The starting design is a nanobody that sits against a largely helical face of a bacterial universal stress protein, using all three of its CDR loops.

Target: MKILFCTGGSEKSENAIRAGTSLATKLGAEATVLSVGPPHDMINKLLGAEFRMSEVTIDTDRAVIKNTSKYAESGAKILKKAGINVIAKTARGEIADEILREAESGNYDFIVVSAKGKPGDRRLLGSNTRKVLAKAKIPVYVV

Starting design: QVQLQESGGGLVQPGGSLRLSCAASGTIVSFISMGWYRQAPGKERELVASIFVFDYTDYAESVEGRFTISRDNVKNTLYLQMNSLKPEDTAMYYCRDRLTGSWGQGTQVTVSS

Modelled complex:
């Protein structure tokens, strides 16, 4: 049995992994922790075309890669401490799309996601969680 | 023109903590790419911490795990929390707006037994 966990490095996303740890242990499951960073073209749009290929743009892209890797490894460490066989993975792109892409390619039994979205959002579910729920072909466990 | 003013430097014992602040005004890019630099006597100015869009951060190896960069976009203020300070952290500390290239005037940090 194999579970897909997702983290953006937030306390909420890591708490979702902690909540899913008990489930993974009871099921004797393996796990993957995926962290999704923004695509390079989104960084260019935010900084502006005049900063393309600048030192700041290059450093920003490097920081995205480094921090995305750190988030995935941090999430994997939580599961590894619980004795779960886990790997860390990263992707770049739209968060929900990359979660769904990994779920379709990786032979997972279900996905674990956090219920809550951004601070101040009064909706029951965050936007990425809603998108995953709408399109997932496998069960989604919302914590 | 962006204007940067550091504060929070001082004298501290080894193992102690300080929190540096950098107040910004006139920043065109809403505090998007900022850094803390330091210059010890006789050495070149070095980057110690950077903060980017989406609050991604990067640190020099010598300070990773001890220093934390953060910002408050409402107050237009950049912070550097420095813990477990060592004598080799003694330097003039500068904040920089990396998009405009602007520097602050610096604040002295001295770690002395």
């Amino acid at each position: 049995m194999k579970i897909l966990f997702c983290t953006g490095g937030s306390e909420k996303s890591e708490n979702a992994i902690r909540a899913g740890t008990s489930l993974a242990t009871k099921l004797g499951a393996e796990a993957t922790v995926l962290s999704v960073g923004p695509p390079h073209d989104m960084i260019n749009k935010l900084l502006g075309a005049e900063f393309r290929m600048s030192e700041v743009t290059i450093d920003t892209d490097r920081a995205v890669i480094k921090n995305t890797s750190k988030y995935a490894e941090s999430g994997a460490k939580i599961l590894k401490k619980a004795g779960i066989n886990v790997i860390a993975k990263t992707a770049r792109g739209e968060i929900a799309d990359e979660i769904l892409r990994e779920a379709e390619s990786g032979n997972y039994d279900f996905i674990v996601v956090s219920a809550k979205g951004k601070p101040g959002d009064r909706r029951l579910l965050g936007s990425n969680t809603r998108k995953v729920l709408a399109k997932a072909k496998i069960p989604v466990y919302v914590v | 023109q962006v204007q940067l003013q550091e504060s929070g430097g001082g004298l501290v014992q080894p193992g102690g903590s300080l929190r540096l602040s950098c107040a910004a005004s006139g920043t065109i890019v809403s505090f998007i790419s900022m850094g803390w630099y330091r210059q010890a006597p006789g050495k070149e100015r070095e980057l110690v911490a950077s903060i980017f869009v989406f609050d991604y951060t990067d640190y020099a190896e010598s300070v990773e795990g001890r220093f934390t960069i953060s910002r408050d976009n409402v107050k237009n203020t950049l912070y550097l929390q420095m813990n477990s300070l060592k004598p080799e952290d003694t330097a003039m500390y500068y904040c920089r707006d990396r998009l405009t290239g602007s520097w602050g005037q610096g604040t002295q940090v001295t770690v002395s037994s």

Numbering runs sequentially along each chain, not by an antibody scheme. Every structure and binding outcome here is a prediction, with no measured affinity behind it.

CDR2 supplies most of the contact. Its Phe52 lies against target Asp59, Thr60 and Ala63, its Phe54 against Pro38, Met42 and Leu46, and its Tyr56 against Pro38, Val64, Asn67 and Tyr71. Ile32 of CDR1 meets target Leu47, and Leu99 of CDR3 meets target Phe51 and Val56. The backbone of binder Thr57 hydrogen-bonds to target Asn67. Salt bridges join binder Asp58 to target Lys66, framework Glu64 to target Lys70, and binder Arg98 to target Glu55 and Asp59. This design is the first running best, and each trial mutates the running best and is compared with it.

Problem 1. Binder Ile32 touches target Leu47, Tyr56 covers the patch around target Val64 and Tyr71, and Thr100 has no stable contact. What does I32L+Y56F+T100S do?

Solution. The variant outperforms the start in silico and becomes the running best. Leu32 and Phe56 keep their predecessors' partners, Ser100 stays uninvolved, and binder Leu99 now also reaches target Leu47. Dropping a hydroxyl may suit the partly nonpolar patch around Phe56, but no single mutation can be credited.

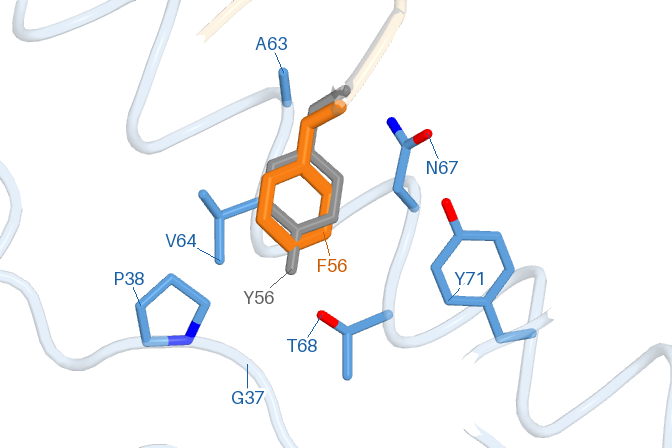
Y56F beside target Pro38, Val64, Asn67 and Tyr71, with the old side chain gray, the new one orange and target residues blue. In every panel, a dashed line is a polar contact in that particular model; only those that persist from model to model count as bonds in the text.

Problem 2. Val53, in CDR2, rests against target Leu46. How does V53P fare?

Solution. Predicted affinity is about the same, and Val53 stays. Proline keeps Leu46 and adds target Thr60, suggesting that the loop accepts a rigid ring here without profiting from it.

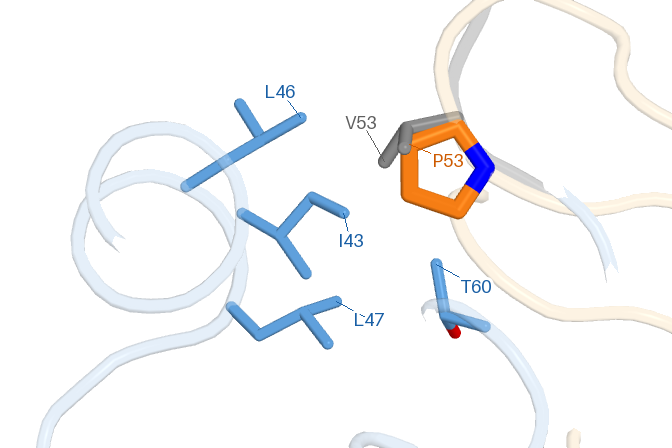
V53P near target Ile43, Leu46, Leu47 and Thr60.

Problem 3. Binder Phe56 contacts target Pro38, Val64, Asn67 and Tyr71, Thr57 bonds through its backbone to target Asn67, and Arg98 pairs with target Asp59. What follows from F56K+T57I+R98K?

Solution. The modelled interface deteriorates sharply, and the variant is dropped. Its placement is too uncertain to read contacts from. Lysine may be a poor match for the Phe56 patch, or a poor stand-in for arginine's broad charged group, but the causes cannot be separated.

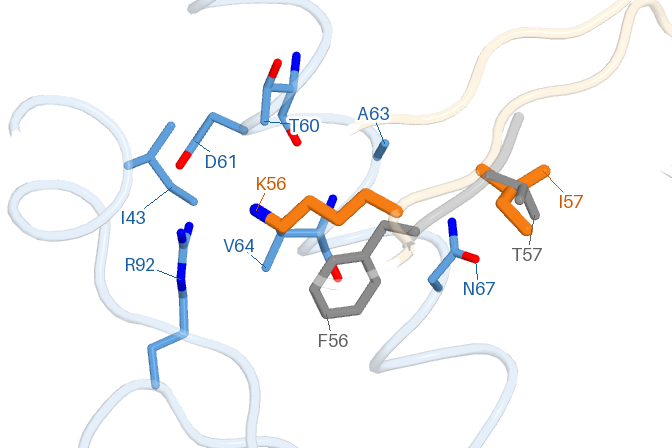
F56K and T57I, overlaid on the earlier design's pose, near target Thr60, Ala63, Val64 and Asn67.

Problem 4. Binder Leu32 meets target Leu47, while Thr57 and Arg98 hold target Asn67 and Asp59. What is the effect of L32F+T57E+R98I?

Solution. Predicted affinity is far lower, so the running best stands. No reliable binding position emerges. Isoleucine cannot form the salt bridge to Asp59, a plausible cost, though either other mutation could contribute.

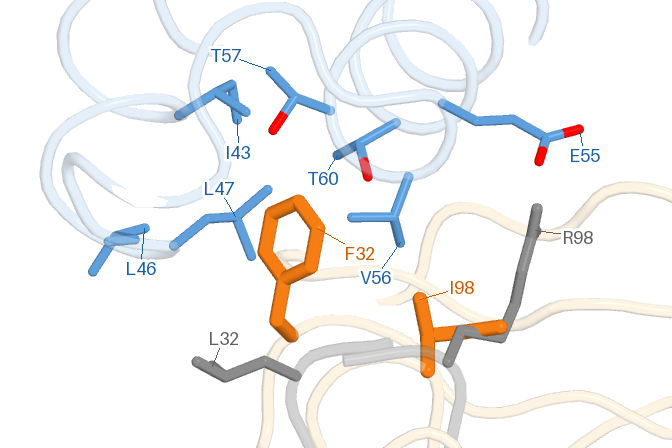
L32F and R98I, overlaid on the earlier design's pose, near target Leu46, Leu47, Glu55 and Val56.

Problem 5. Binder Leu99 nestles among target Leu47, Phe51 and Val56, and Thr57 and Arg98 again hold target Asn67 and Asp59. How does T57V+R98K+L99F compare?

Solution. It underperforms badly in silico and is set aside, with no trustworthy pose. This trial and the previous two all replace both Thr57 and Arg98, which casts suspicion on those changes without isolating either.

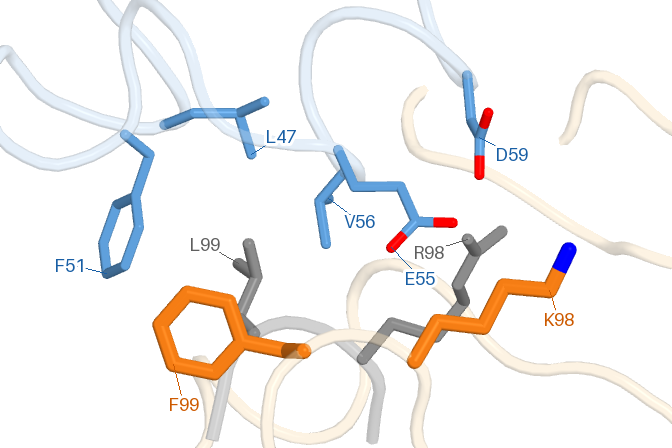
L99F and R98K near target Leu47, Phe51, Glu55, Val56 and Asp59.

Problem 6. Binder Tyr59, in CDR2, only grazes target Lys66. What happens with Y59N?

Solution. The prediction hardly moves, and Tyr59 is kept. Asparagine also just brushes Lys66, while the bridge from binder Glu64 to target Lys70 disappears. Neither the ring nor that bridge seems essential.

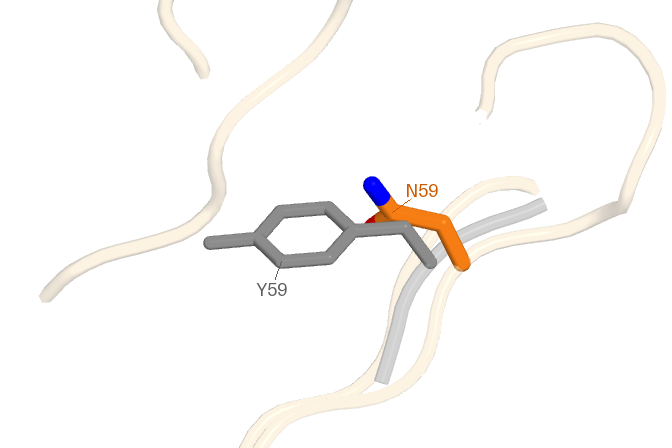
Y59N, with no target residue close enough to be drawn.

Problem 7. Binder Phe56 spans target Pro38, Val64, Asn67 and Tyr71. What does F56L alone do?

Solution. The two designs perform about equally in silico, so Phe56 remains. Leucine gives up Pro38 and Tyr71 and lies against target Ala63, Val64 and Asn67. A smaller hydrophobic side chain apparently covers enough of this patch.

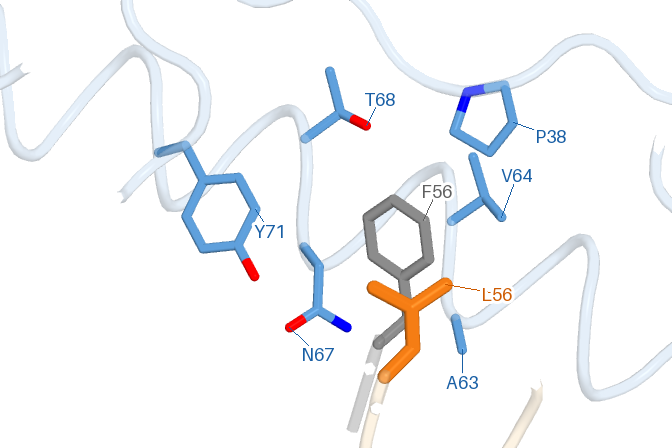
F56L among target Pro38, Ala63, Val64, Asn67 and Tyr71.

Problem 8. Binder Leu99 contacts target Leu47, Phe51 and Val56. What comes of L99F by itself?

Solution. Predicted affinity falls steeply, and the mutation is rejected. The nanobody can no longer be placed with confidence, perhaps because a rigid ring does not fit this hydrophobic cluster. This mutation alone could account for the result of trial 5.

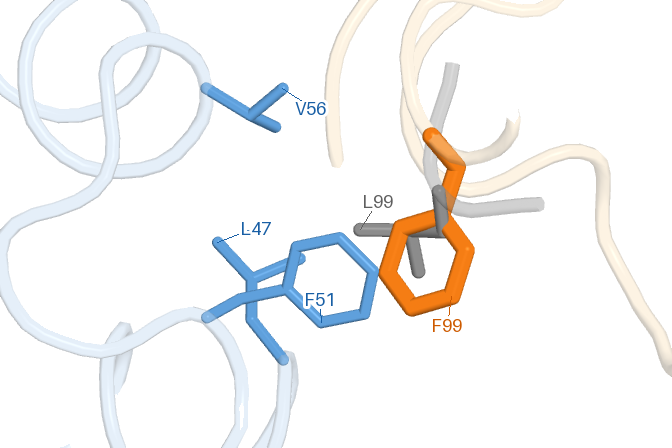
L99F beside target Leu47, Phe51 and Val56.

Problem 9. With binder Leu99 still against target Leu47, Phe51 and Val56, how does L99M fare?

Solution. The modelled interface improves, and Met99 joins the running best. Its partners are the same, so the gain probably lies in fit: an unbranched, flexible chain can adapt to the cluster more readily than leucine or phenylalanine.

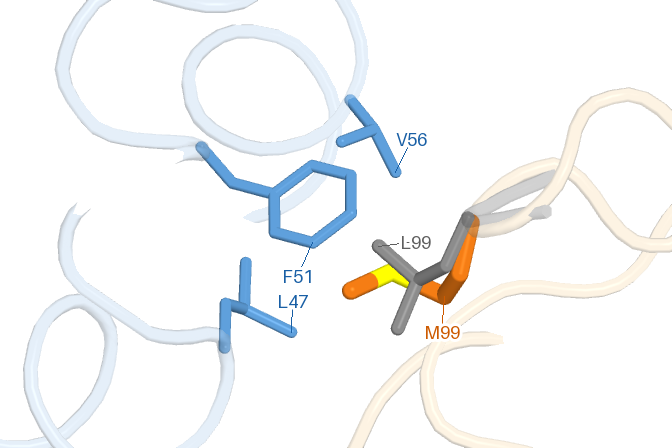
L99M beside target Leu47, Phe51 and Val56.

Problem 10. Ile28, in CDR1, makes no lasting contact with the target. What is the effect of I28T?

Solution. Predicted affinity is essentially unchanged, and Ile28 stays. Threonine does not engage the target either, so polarity here seems to matter little.

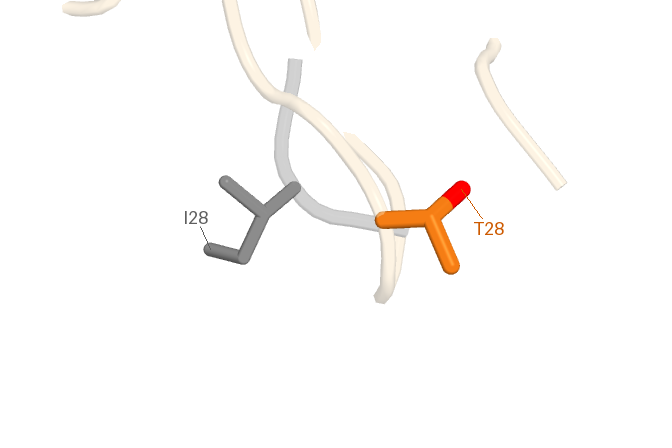
I28T, with the old binder overlaid on the new pose and no target residue near enough to draw.

Problem 11. Binder Val53 still touches target Leu46. What does V53P do now that Met99 is present?

Solution. Again it comes out level in silico and is not adopted. Pro53 contacts target Leu46 and Thr60, and binder Leu32 gains Leu46, but Met99 loses target Val56. These shifts may offset one another.

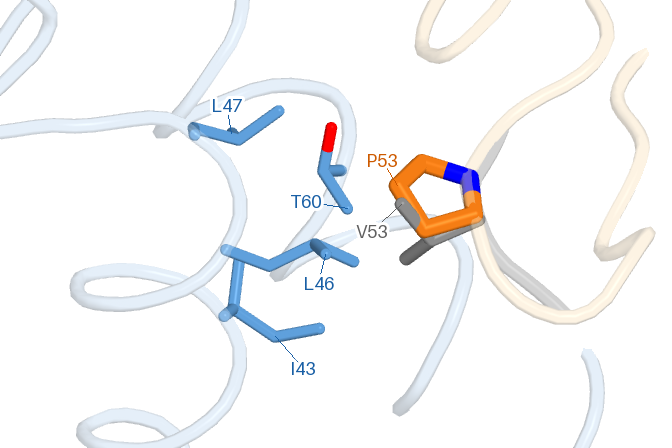
V53P next to target Ile43, Leu46, Leu47 and Thr60.

Problem 12. Starting from the same contact between binder Val53 and target Leu46, how does V53I compare?

Solution. The modelled interface is no better or worse, leaving valine in place. Isoleucine reaches target Ile43 and Thr60 as well as Leu46. As with proline, extra contact here brings no predicted gain.

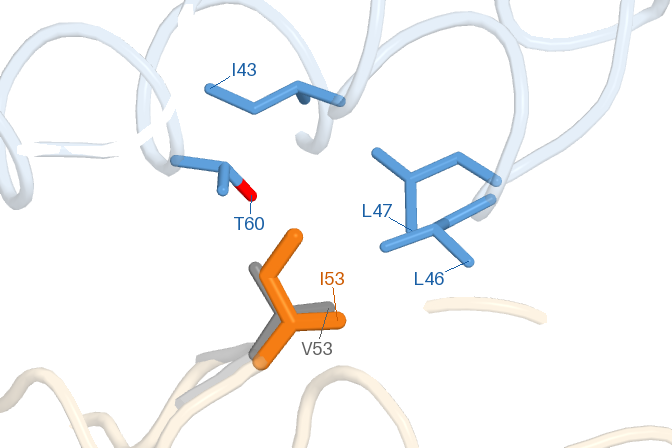
V53I near target Ile43, Leu46, Leu47 and Thr60.

Problem 13. Ser33, in CDR1, makes only glancing contact with target Val56. What follows from S33V?

Solution. Predicted affinity is higher, and the variant becomes the running best. Val33 sits firmly against target Val56. Replacing a small polar group with a branched hydrophobic one likely fills space beside that nonpolar side chain.

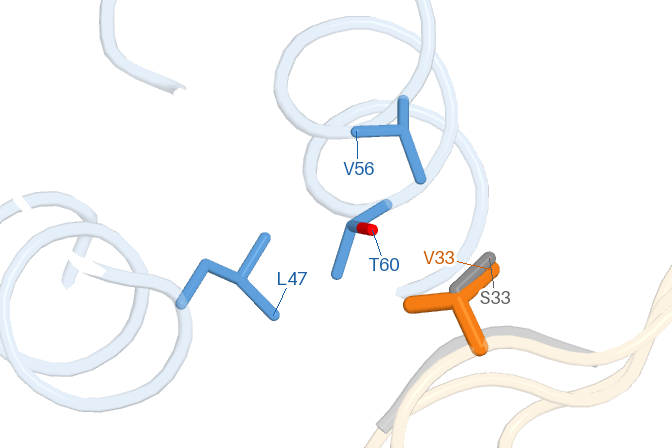
S33V near target Leu47, Val56 and Thr60.

Problem 14. Binder Phe52 lies against target Asp59, Thr60 and Ala63, Asp55 has no stable partner, and Phe56 covers target Pro38, Ala63, Val64, Asn67 and Tyr71. What does F52L+D55Y+F56L do?

Solution. This variant underperforms in silico and is discarded. Leu52 keeps only Asp59, Tyr55 finds no partner, and Leu56 loses Pro38 and Tyr71. Binder Val53 gains target Leu47 and Thr60, and Phe54 gains Thr60. However, the Thr57 hydrogen bond is lost, as are the contacts of Leu32 with target Leu47 and Met99 with target Val56. F56L was neutral in an earlier design, so losing the Phe52 ring, or both rings together, may be responsible, although D55Y cannot be excluded.

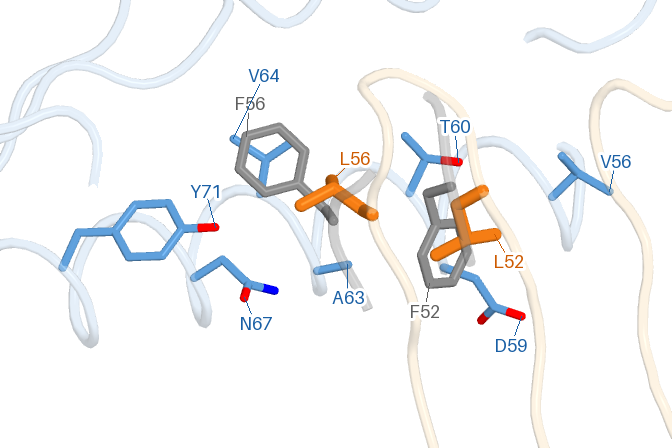
F56L and F52L along target Asp59, Thr60, Ala63, Val64, Asn67 and Tyr71.

Problem 15. Binder Leu32 touches target Leu47. How does L32Y fare?

Solution. Predicted affinity holds about steady, and Leu32 is retained. Tyrosine reaches both target Leu46 and Leu47, while binder Met99 loses target Val56. An aromatic ring evidently has room here, which makes L32F a less likely cause of the result in trial 4.

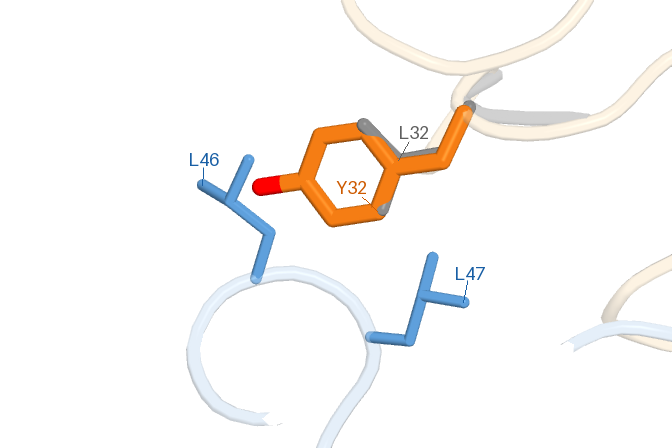
L32Y beside target Leu46 and Leu47.

The overall best design carries I32L+S33V+Y56F+L99M+T100S. It far outperforms the start in silico, though its modelled interface is only moderately certain.

Final design: QVQLQESGGGLVQPGGSLRLSCAASGTIVSFLVMGWYRQAPGKERELVASIFVFDFTDYAESVEGRFTISRDNVKNTLYLQMNSLKPEDTAMYYCRDRMSGSWGQGTQVTVSS

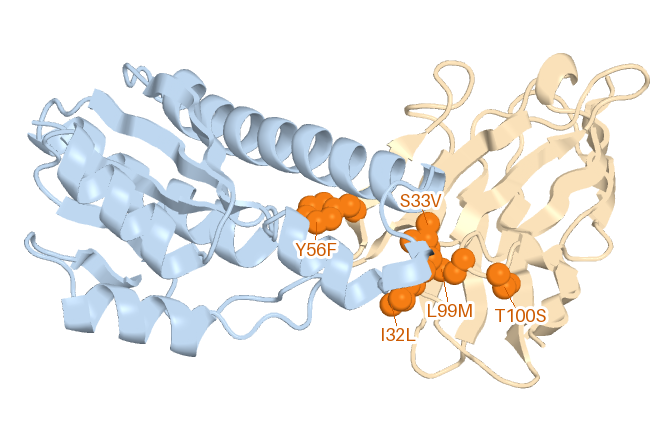
The whole final complex, with the target pale blue, the binder pale orange and side chains that differ from the start shown as orange spheres.

The predictions favor close hydrophobic fit around target Leu47, Phe51 and Val56, with flexible methionine at binder position 99, valine at 33, and leucine or a comparable residue at 32. Along CDR2 they favor keeping Phe52 against target Thr60 and Ala63, and a hydrophobic residue at 56 against target Val64 and Asn67. Binder Phe54 covers target Pro38, Met42 and Leu46, although no trial tests it.

The polar contacts to preserve are binder Arg98 with target Asp59, Asp58 with target Lys66, and the Thr57 backbone with target Asn67, though their individual worth is unresolved. The substitutions tried at binder positions 28, 53 and 59 offer no predicted gain. The clearest thing to avoid is phenylalanine at 99, and the predictions also counsel against replacing Thr57 and Arg98 together or shrinking both Phe52 and Phe56.